Side-chain changes in a minibinder against a Rap1a domain protein

The target is a Rap1a immunity protein domain-containing protein from Novosphingobium.

Target sequence: MLFSLLAASALAKLDPQAEADLRCMAVFAVAASQNEEPDAGSIGAIMYYLGRLEGRTVDFNFQTYLLQLLNSSKYTVEVAQADAERCGKEMSDKASQLEVVGRMMQGGSESGGH

Starting binder sequence: NNSFSEIKDFIEDFLAMYLLSRLMRRSGKYSDEEIAEAARTIKKAPRGKRKMLELIEEGLPDEEALEKAEEILEEAREEVEELER

The two are predicted to dock like this:
């Protein structure tokens, strides 16, 4: 069995949630690459989705999977745009959750002190 | 919104810069500044970028991959000089 056949099968065998998370990595890889230096937000989002993928898939090689996604006939501009909206909302919701925790910690501190 | 070719190009930029930077950093041979400059160079070099992407598919051990990546980087520097002439 050839390595290329196994690699092509690997993308097709991701469960739907893993594929959705891989597409979010692609979204934030675009965002990270649009500037001369990747911003911390985009890198943080990439790390978030990579962590989810590694937690679900032993020996996850994100570089290989992203290349396969780019070469997939199912990955169109319409899919990428829908992914950007979905993934952006998900990260915004996560950030809002963390901001709530931060406000609670600061709100629990004495004024002028900590 | 970006066209699909722009989306693909940005993802390819990310992959090429990531592999090159990772190999250089793990080698311990390069400063942060040298790594950052290499990443900027490969982003500007279409032929160099393509070779870095092909290197991902080869799946070589890090030492062998670094040797090839260093060759690709030197070619990319020449490519950028030609483009900025």
């Amino acid at each position: 069995m050839l390595f290329s056949l196994l690699a092509a099968s690997a993308l097709a065998k991701l469960d739907p949630q893993a594929e959705a998370d891989l597409r979010c990595m692609a979204v934030f890889a675009v965002a990270a690459s649009q500037n001369e230096e990747p911003d911390a937000g985009s890198i943080g989002a990439i790390m978030y989705y990579l962590g989810r993928l590694e937690g679900r898939t032993v020996d996850f090689n994100f570089q290989t999977y992203l290349l396969q996604l780019l070469n997939s006939s199912k990955y169109t501009v319409e899919v990428a745009q829908a992914d950007a909206e979905r993934c952006g909302k998900e990260m915004s919701d996560k950030a809002s959750q963390l901001e709530v925790v931060g406000r609670m910690m600061q709100g629990g501190s004495e004024s002028g002190g900590h | 919104n970006n066209s699909f070719s722009e989306i693909k190009d940005f993802i390819e930029d990310f992959l090429a810069m990531y592999l090159l930077s990772r190999l250089m950093r793990r080698s311990g041979k390069y400063s942060d500044e040298e790594i950052a400059e290499a990443a900027r160079t490969i982003k500007k070099a279409p032929r160099g970028k393509r070779k870095m992407l092909e290197l991902i598919e080869e799946g070589l051990p890090d030492e062998e991959a670094l040797e090839k990546a260093e060759e690709i980087l030197e070619e990319a520097r020449e490519e950028v000089e030609e483009l900025e002439r």

All structures and binding outcomes here are computed predictions, not laboratory measurements.

The first design makes the change F14M. In the binder's first helix, F14 rests against target A29 and I46 and has a backbone hydrogen bond to target S33. Is F14M a gain or a loss for binding?

Prediction: Seemingly a loss. The variant cannot be placed on the target with confidence, so its contacts are uncertain. A flexible methionine may be a poor substitute for a broad, rigid ring. The starting sequence remains the baseline, the best design so far, on which each new change is made and judged.

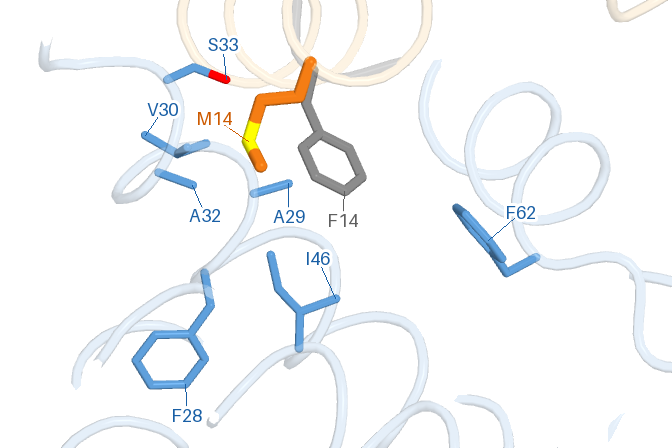
F14M overlaid on the starting pose near target A29, S33 and I46, with the old side chain in gray, the new one in orange and target residues in blue. In every panel, a dashed line is a polar contact in that particular model; the text goes by what most predictions agree on, which may be fewer bonds.

Binder N1 lies in a loop at the start of the chain and only grazes target Q81. In which direction does binding move with N1H?

Prediction: Nowhere; it stays about flat. Histidine finds no lasting partner on the target, which suggests that this end of the chain contributes little. The baseline keeps N1.

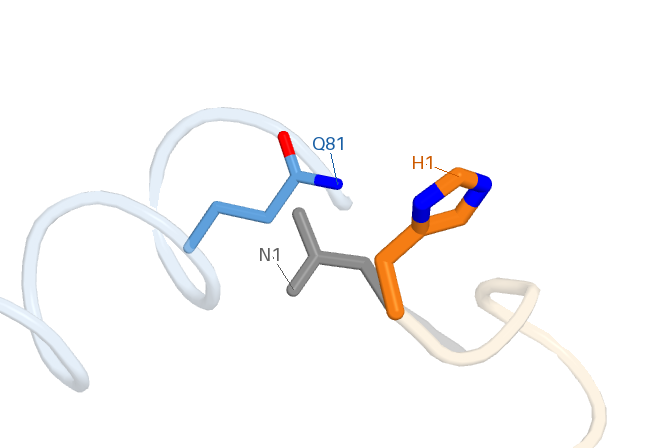
The binder change N1H beside target Q81.

In the first helix, binder I11 sits against target A26, V30 and L70. Would I11V hurt how the binder sticks to the target?

Prediction: No, it should actually help. V11 still meets target A26 and L70, and touches A29 in place of V30. Valine is branched and nonpolar like isoleucine but one carbon smaller, so it may settle more easily into a tight space. I11V joins the baseline.

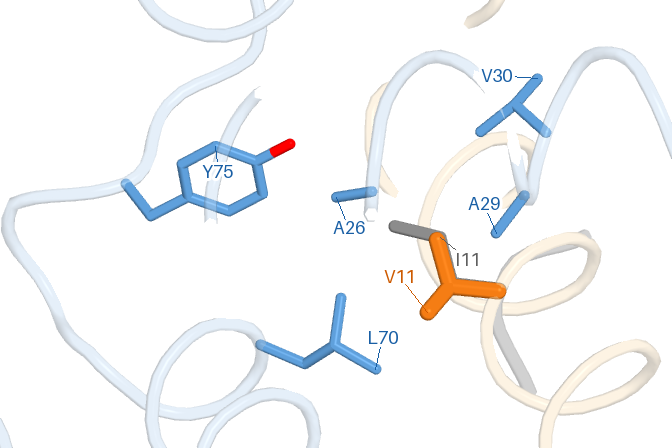
I11V among target A26, A29, V30 and L70.

Next door, binder F10 lies against target V30, S33 and Q34, with a backbone hydrogen bond to S33. Does F10L disrupt the binder's association with the target?

Prediction: No, association is expected to improve. L10 has the same partners and the same hydrogen bond, so the contacts alone do not explain the gain. Perhaps leucine covers this partly polar surface with less crowding than a ring. F10L is carried forward alongside I11V.

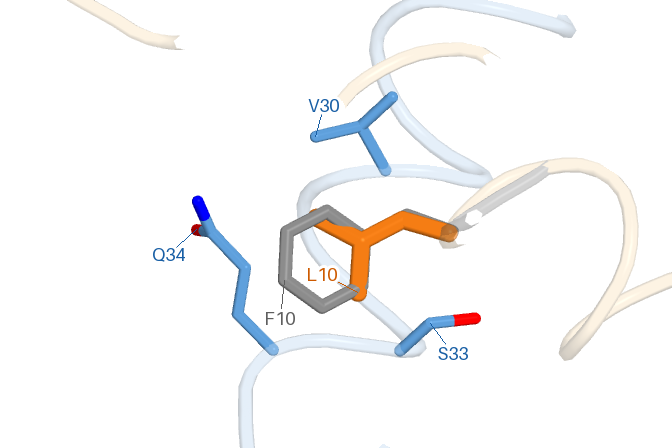
F10L against target V30, S33 and Q34.

The newly placed binder L10 now covers target V30, S33 and Q34. If L10S went into the binder, would the complex be more or less stable?

Prediction: Less stable. S10 retains target V30 and the backbone hydrogen bond to S33, but no longer packs against S33 or Q34. Binder F14 also loses its backbone hydrogen bond to target S33. Serine is probably too small and polar to cover this patch, and L10 stays.

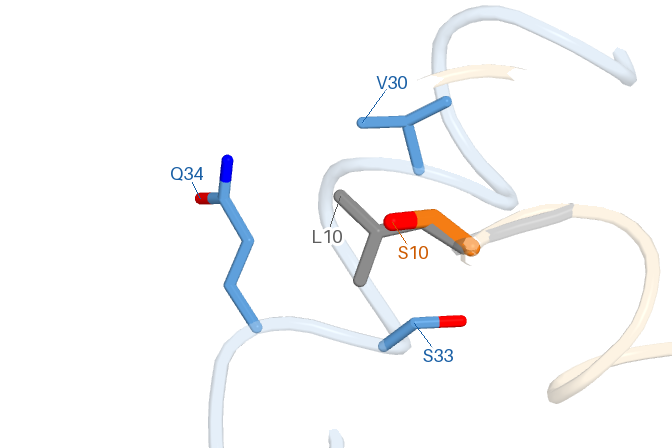
L10S with target V30, S33 and Q34.

F14A cuts the binder ring that contacts target A29 and I46 down to a methyl group. How does it rate as a change to binding?

Prediction: Very harmful, most likely. No dependable bound arrangement emerges for this design. A reasonable inference is that alanine leaves empty much of the nonpolar space that phenylalanine fills. The baseline keeps F14.

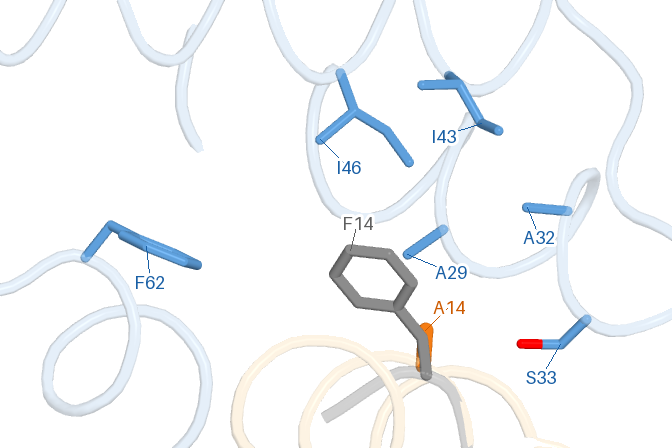
F14A near target A29, S33, I46 and F62.

Binder K8, in the first helix, leans on target L70. Would you call K8Y a gain or a loss for binding?

Prediction: Seemingly a large loss. The variant's position on the target is too uncertain for contacts to explain the result. Lysine can lay its slender, flexible carbon chain along a leucine, whereas a stiff tyrosine ring may not fit here. K8 is retained.

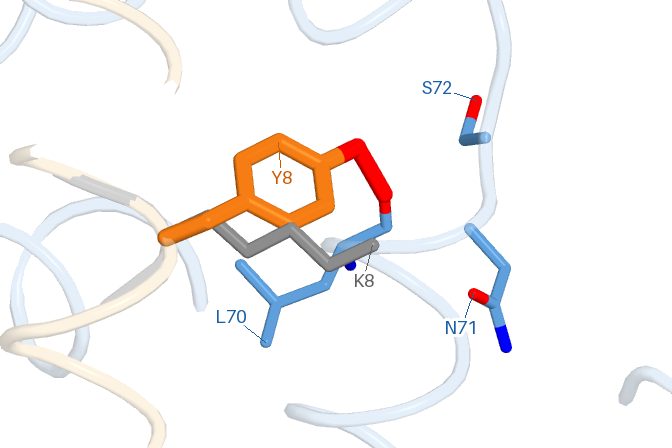
K8Y beside target L70, N71 and S72.

Near the start of the first helix, binder F4 meets target loop residues Y75 and T76 and the adjoining helical V77. Which way does binding move with F4L?

Prediction: Upward. L4 keeps these partners, and binder K8 gains a hydrogen bond to the backbone of target L70. The smaller side chain may let this end of the helix seat more comfortably while still burying nonpolar surface. The baseline becomes F4L+F10L+I11V.

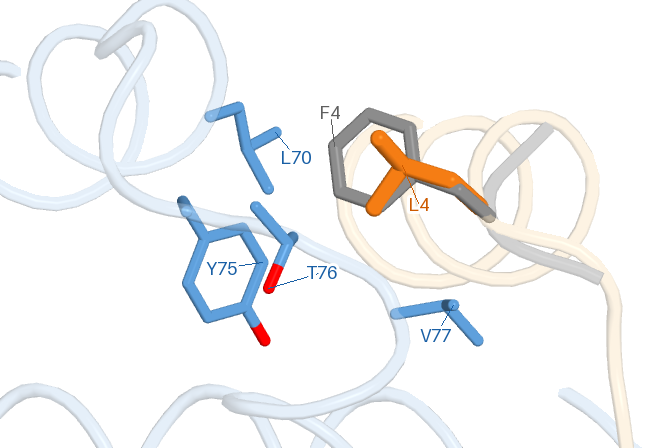
F4L with target L70, Y75, T76 and V77.

From the third helix, binder I56 presses against target Q63 and L67. Would I56S hurt the binder's hold on the target?

Prediction: Yes, it is predicted to hurt badly. S56 only skims those residues. Binder L19 picks up contact with target Q63, while binder Y18 loses it. The likely cost is the missing nonpolar bulk against target L67 and the carbon stem of Q63. The baseline keeps I56.

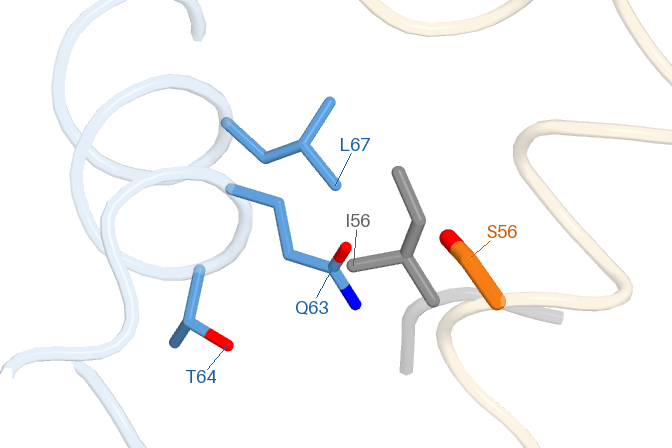
I56S facing target Q63, T64 and L67.

F14L puts leucine where the binder's phenylalanine touches target A29 and I46. Does this change disrupt association?

Prediction: Yes, the modelled association is severely disrupted. L14 touches target A29 but no longer I46, and a new contact between binder L15 and target F62 does not compensate. Together with the methionine and alanine results, this suggests that the site needs the ring's size and flat shape as well as its nonpolar character. F14 stays.

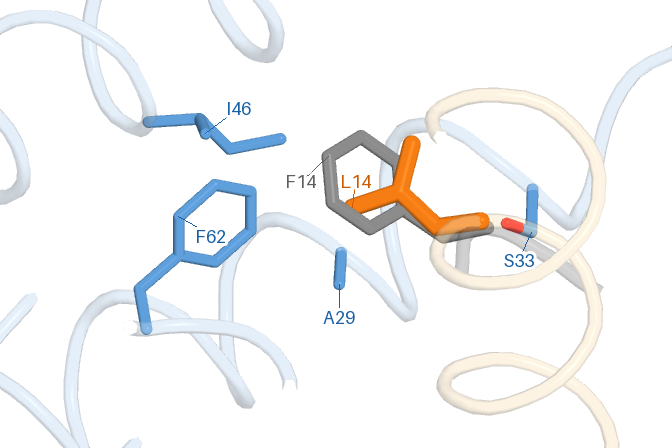
F14L among target A29, S33, I46 and F62.

I56T places a smaller, hydroxyl-bearing side chain where binder I56 meets target Q63 and L67. Would the complex be more or less stable with it?

Prediction: Less stable. T56 makes no consistent contact with the target, and binder E57 comes away from target L67. A salt bridge appears between binder R40 and target E37, but does not rescue the design. Threonine branches as isoleucine does, so branching apparently cannot replace nonpolar reach. The change is dropped.

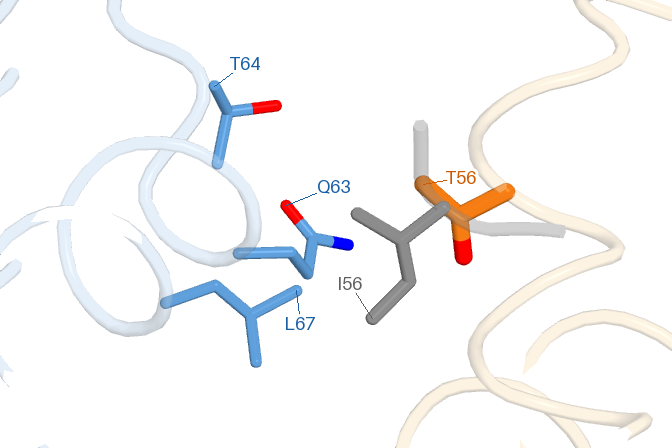
I56T near target Q63, T64 and L67.

Binder N2, in the opening loop, brushes target V30, Q34 and V77. How would you rate N2I for binding?

Prediction: Neutral, most likely. I2 touches the same residues just as lightly. A nonpolar side chain probably earns little when it is too far out to be buried. The baseline is unchanged.

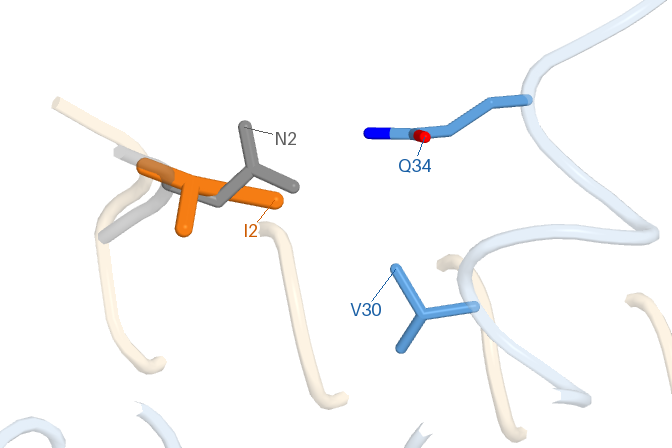
N2I near target V30 and Q34.

I56Y puts a large aromatic side chain at the binder position that rests on target Q63 and L67. Is that a gain or a loss for binding?

Prediction: Seemingly a heavy loss. Y56 keeps contact with target Q63 and forms hydrogen bonds to target N61 and T64, but neither it nor binder E57 now packs against target L67. Serine, threonine and tyrosine all loosen contact with that leucine, which suggests that covering it matters more than adding polar bonds nearby. I56 remains.

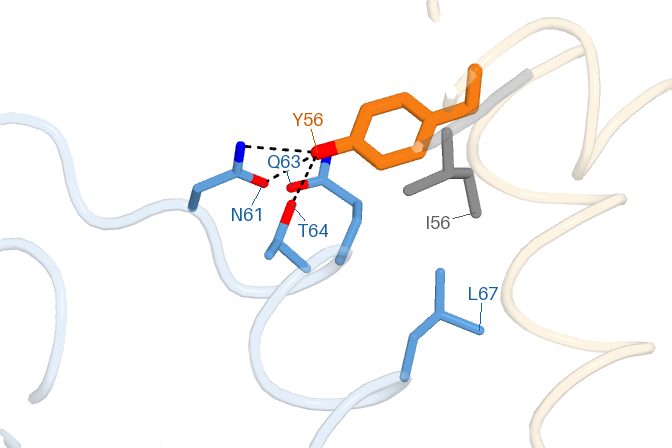
I56Y with target N61, Q63, T64 and L67.

Binder L15, in the first helix, nestles against target Q63, L66 and L67. In which direction does L15A move binding?

Prediction: Sharply downward. A15 has only a faint contact with target Q63, and binder E57 loses target L67. Binder V11 now reaches target L66 and binder F14 reaches target F62, but these adjustments apparently cannot replace a leucine buried against other leucines. The baseline keeps L15.

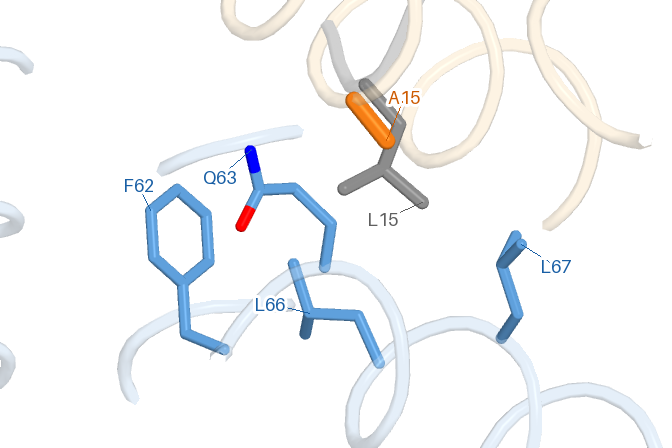
L15A facing target F62, Q63, L66 and L67.

In the third helix, binder L53 makes only glancing contact with target L67. Would L53Y hurt how well the binder sticks?

Prediction: Yes, it is expected to hurt a great deal. Y53 touches target L67 just as lightly, so the contacts do not account for the drop. One possibility is that the larger ring disturbs the packing of the binder's own helices. L53 is kept.

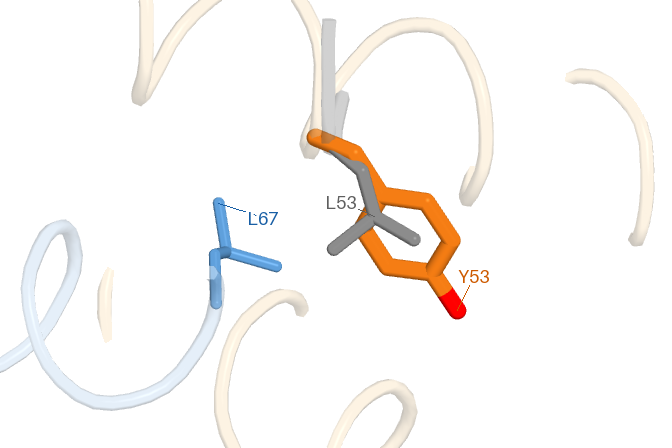
L53Y beside target L67.

Binder R22, late in the first helix, lies just within reach of target Q63. Does R22H disrupt association with the target?

Prediction: No, association appears essentially unaffected. H22 has no persistent target contact, while binder L15 gains target F62 and binder L19 gains target Q63. The position seems peripheral, and the change is not carried forward.

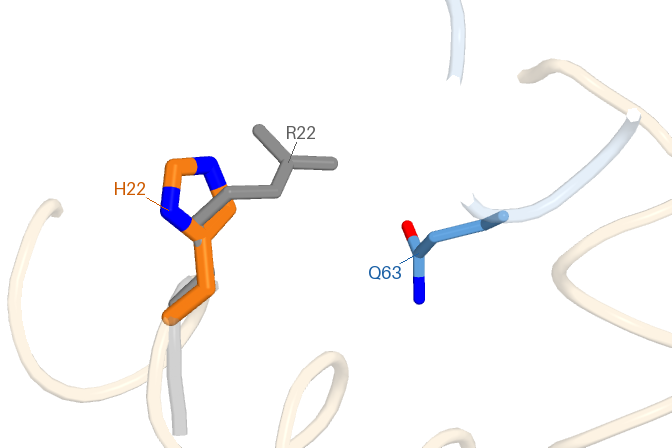
R22H near target Q63.

A turn earlier in that helix, the baseline's L19 only brushes target Q63. With L19T in the binder, would the complex be more or less stable?

Prediction: About equally stable. T19 keeps the light touch, and binder L15 adds contact with target F62. This position probably buries too little target surface for a smaller, more polar residue to matter. The baseline keeps L19.

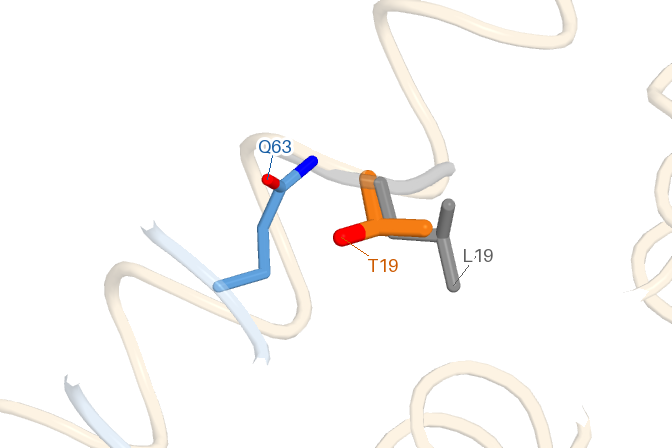
L19T beside target Q63.

Binder L4 lies along target Y75, T76 and V77, and L4I moves its branch point without changing its size. How does this change rate for binding?

Prediction: Neutral, most likely. I4 meets the same target residues, so the site appears to accept either medium-sized aliphatic shape. L4 stays in the baseline.

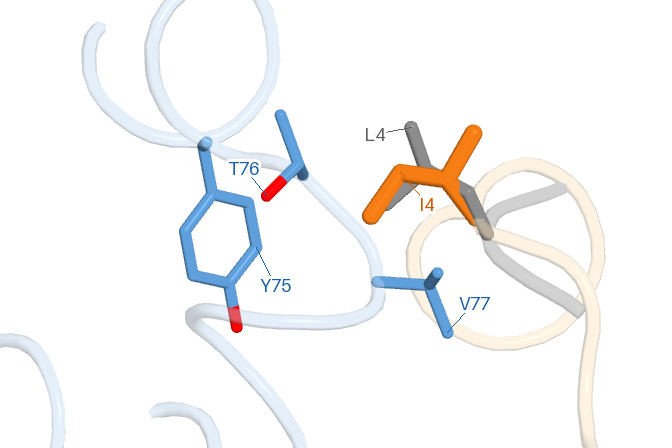
L4I against target Y75, T76 and V77.

Binder V11 fits among target A26, A29 and L70. In your view, is V11W a gain or a loss for binding?

Prediction: Seemingly a large loss. The variant has no reliable placement on the target. Since valine is favored even over isoleucine here, tryptophan is probably far too bulky to let the helices meet. V11 is retained.

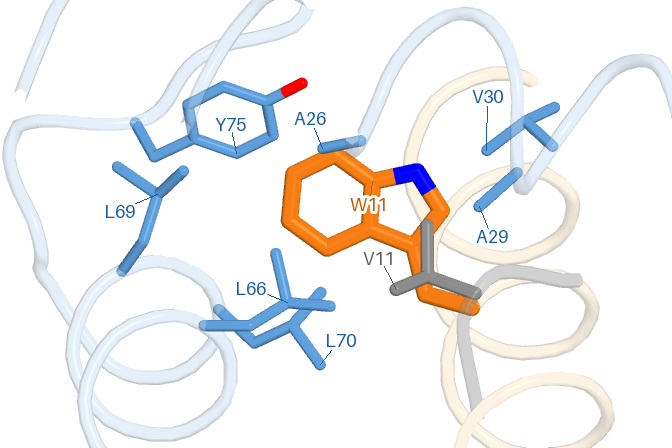
V11W among target A26, A29, V30, L66 and L70.

The best design overall is F4L+F10L+I11V. It is predicted to bind far better than the starting design, and its interface is modelled with confidence.

Final binder sequence: NNSLSEIKDLVEDFLAMYLLSRLMRRSGKYSDEEIAEAARTIKKAPRGKRKMLELIEEGLPDEEALEKAEEILEEAREEVEELER

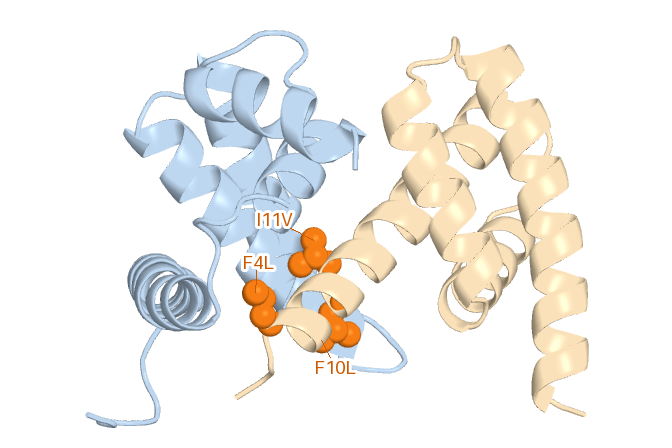
The whole final complex, with the target in pale blue, the binder in pale orange and the side chains changed by F4L+F10L+I11V as orange spheres.

The predictions favor a binder whose first helix presents a nonpolar face with each side chain sized to its site. Binder position 4 does best with leucine or isoleucine against target Y75, T76 and V77. Position 10 favors leucine over phenylalanine or serine against target V30, S33 and Q34, and position 11 favors a compact valine among target A26, A29 and L70. Smaller is not always better: position 14 needs phenylalanine, among the residues tried, to span target A29 and I46, and position 15 needs leucine's bulk against target Q63, L66 and L67. From the third helix, isoleucine is favored at position 56 to cover target Q63 and L67.

Around this core, binder K8 hydrogen-bonds to the backbone of target L70. Binder Y18 rests on target F62 and Q63, binder K43 hydrogen-bonds to the backbone of target S33 and N35, and binder E57 lies against target L67, although no design tests Y18, K43 or E57 directly.

The predictions argue against large aromatics at binder positions 8, 11, 53 and 56, small polar residues at 10 and 56, and trimming 14 or 15. The changes tried at the fringe, at binder positions 1, 2, 19 and 22, make little predicted difference. Above all, the predictions favor close, uncrowded nonpolar packing against this target.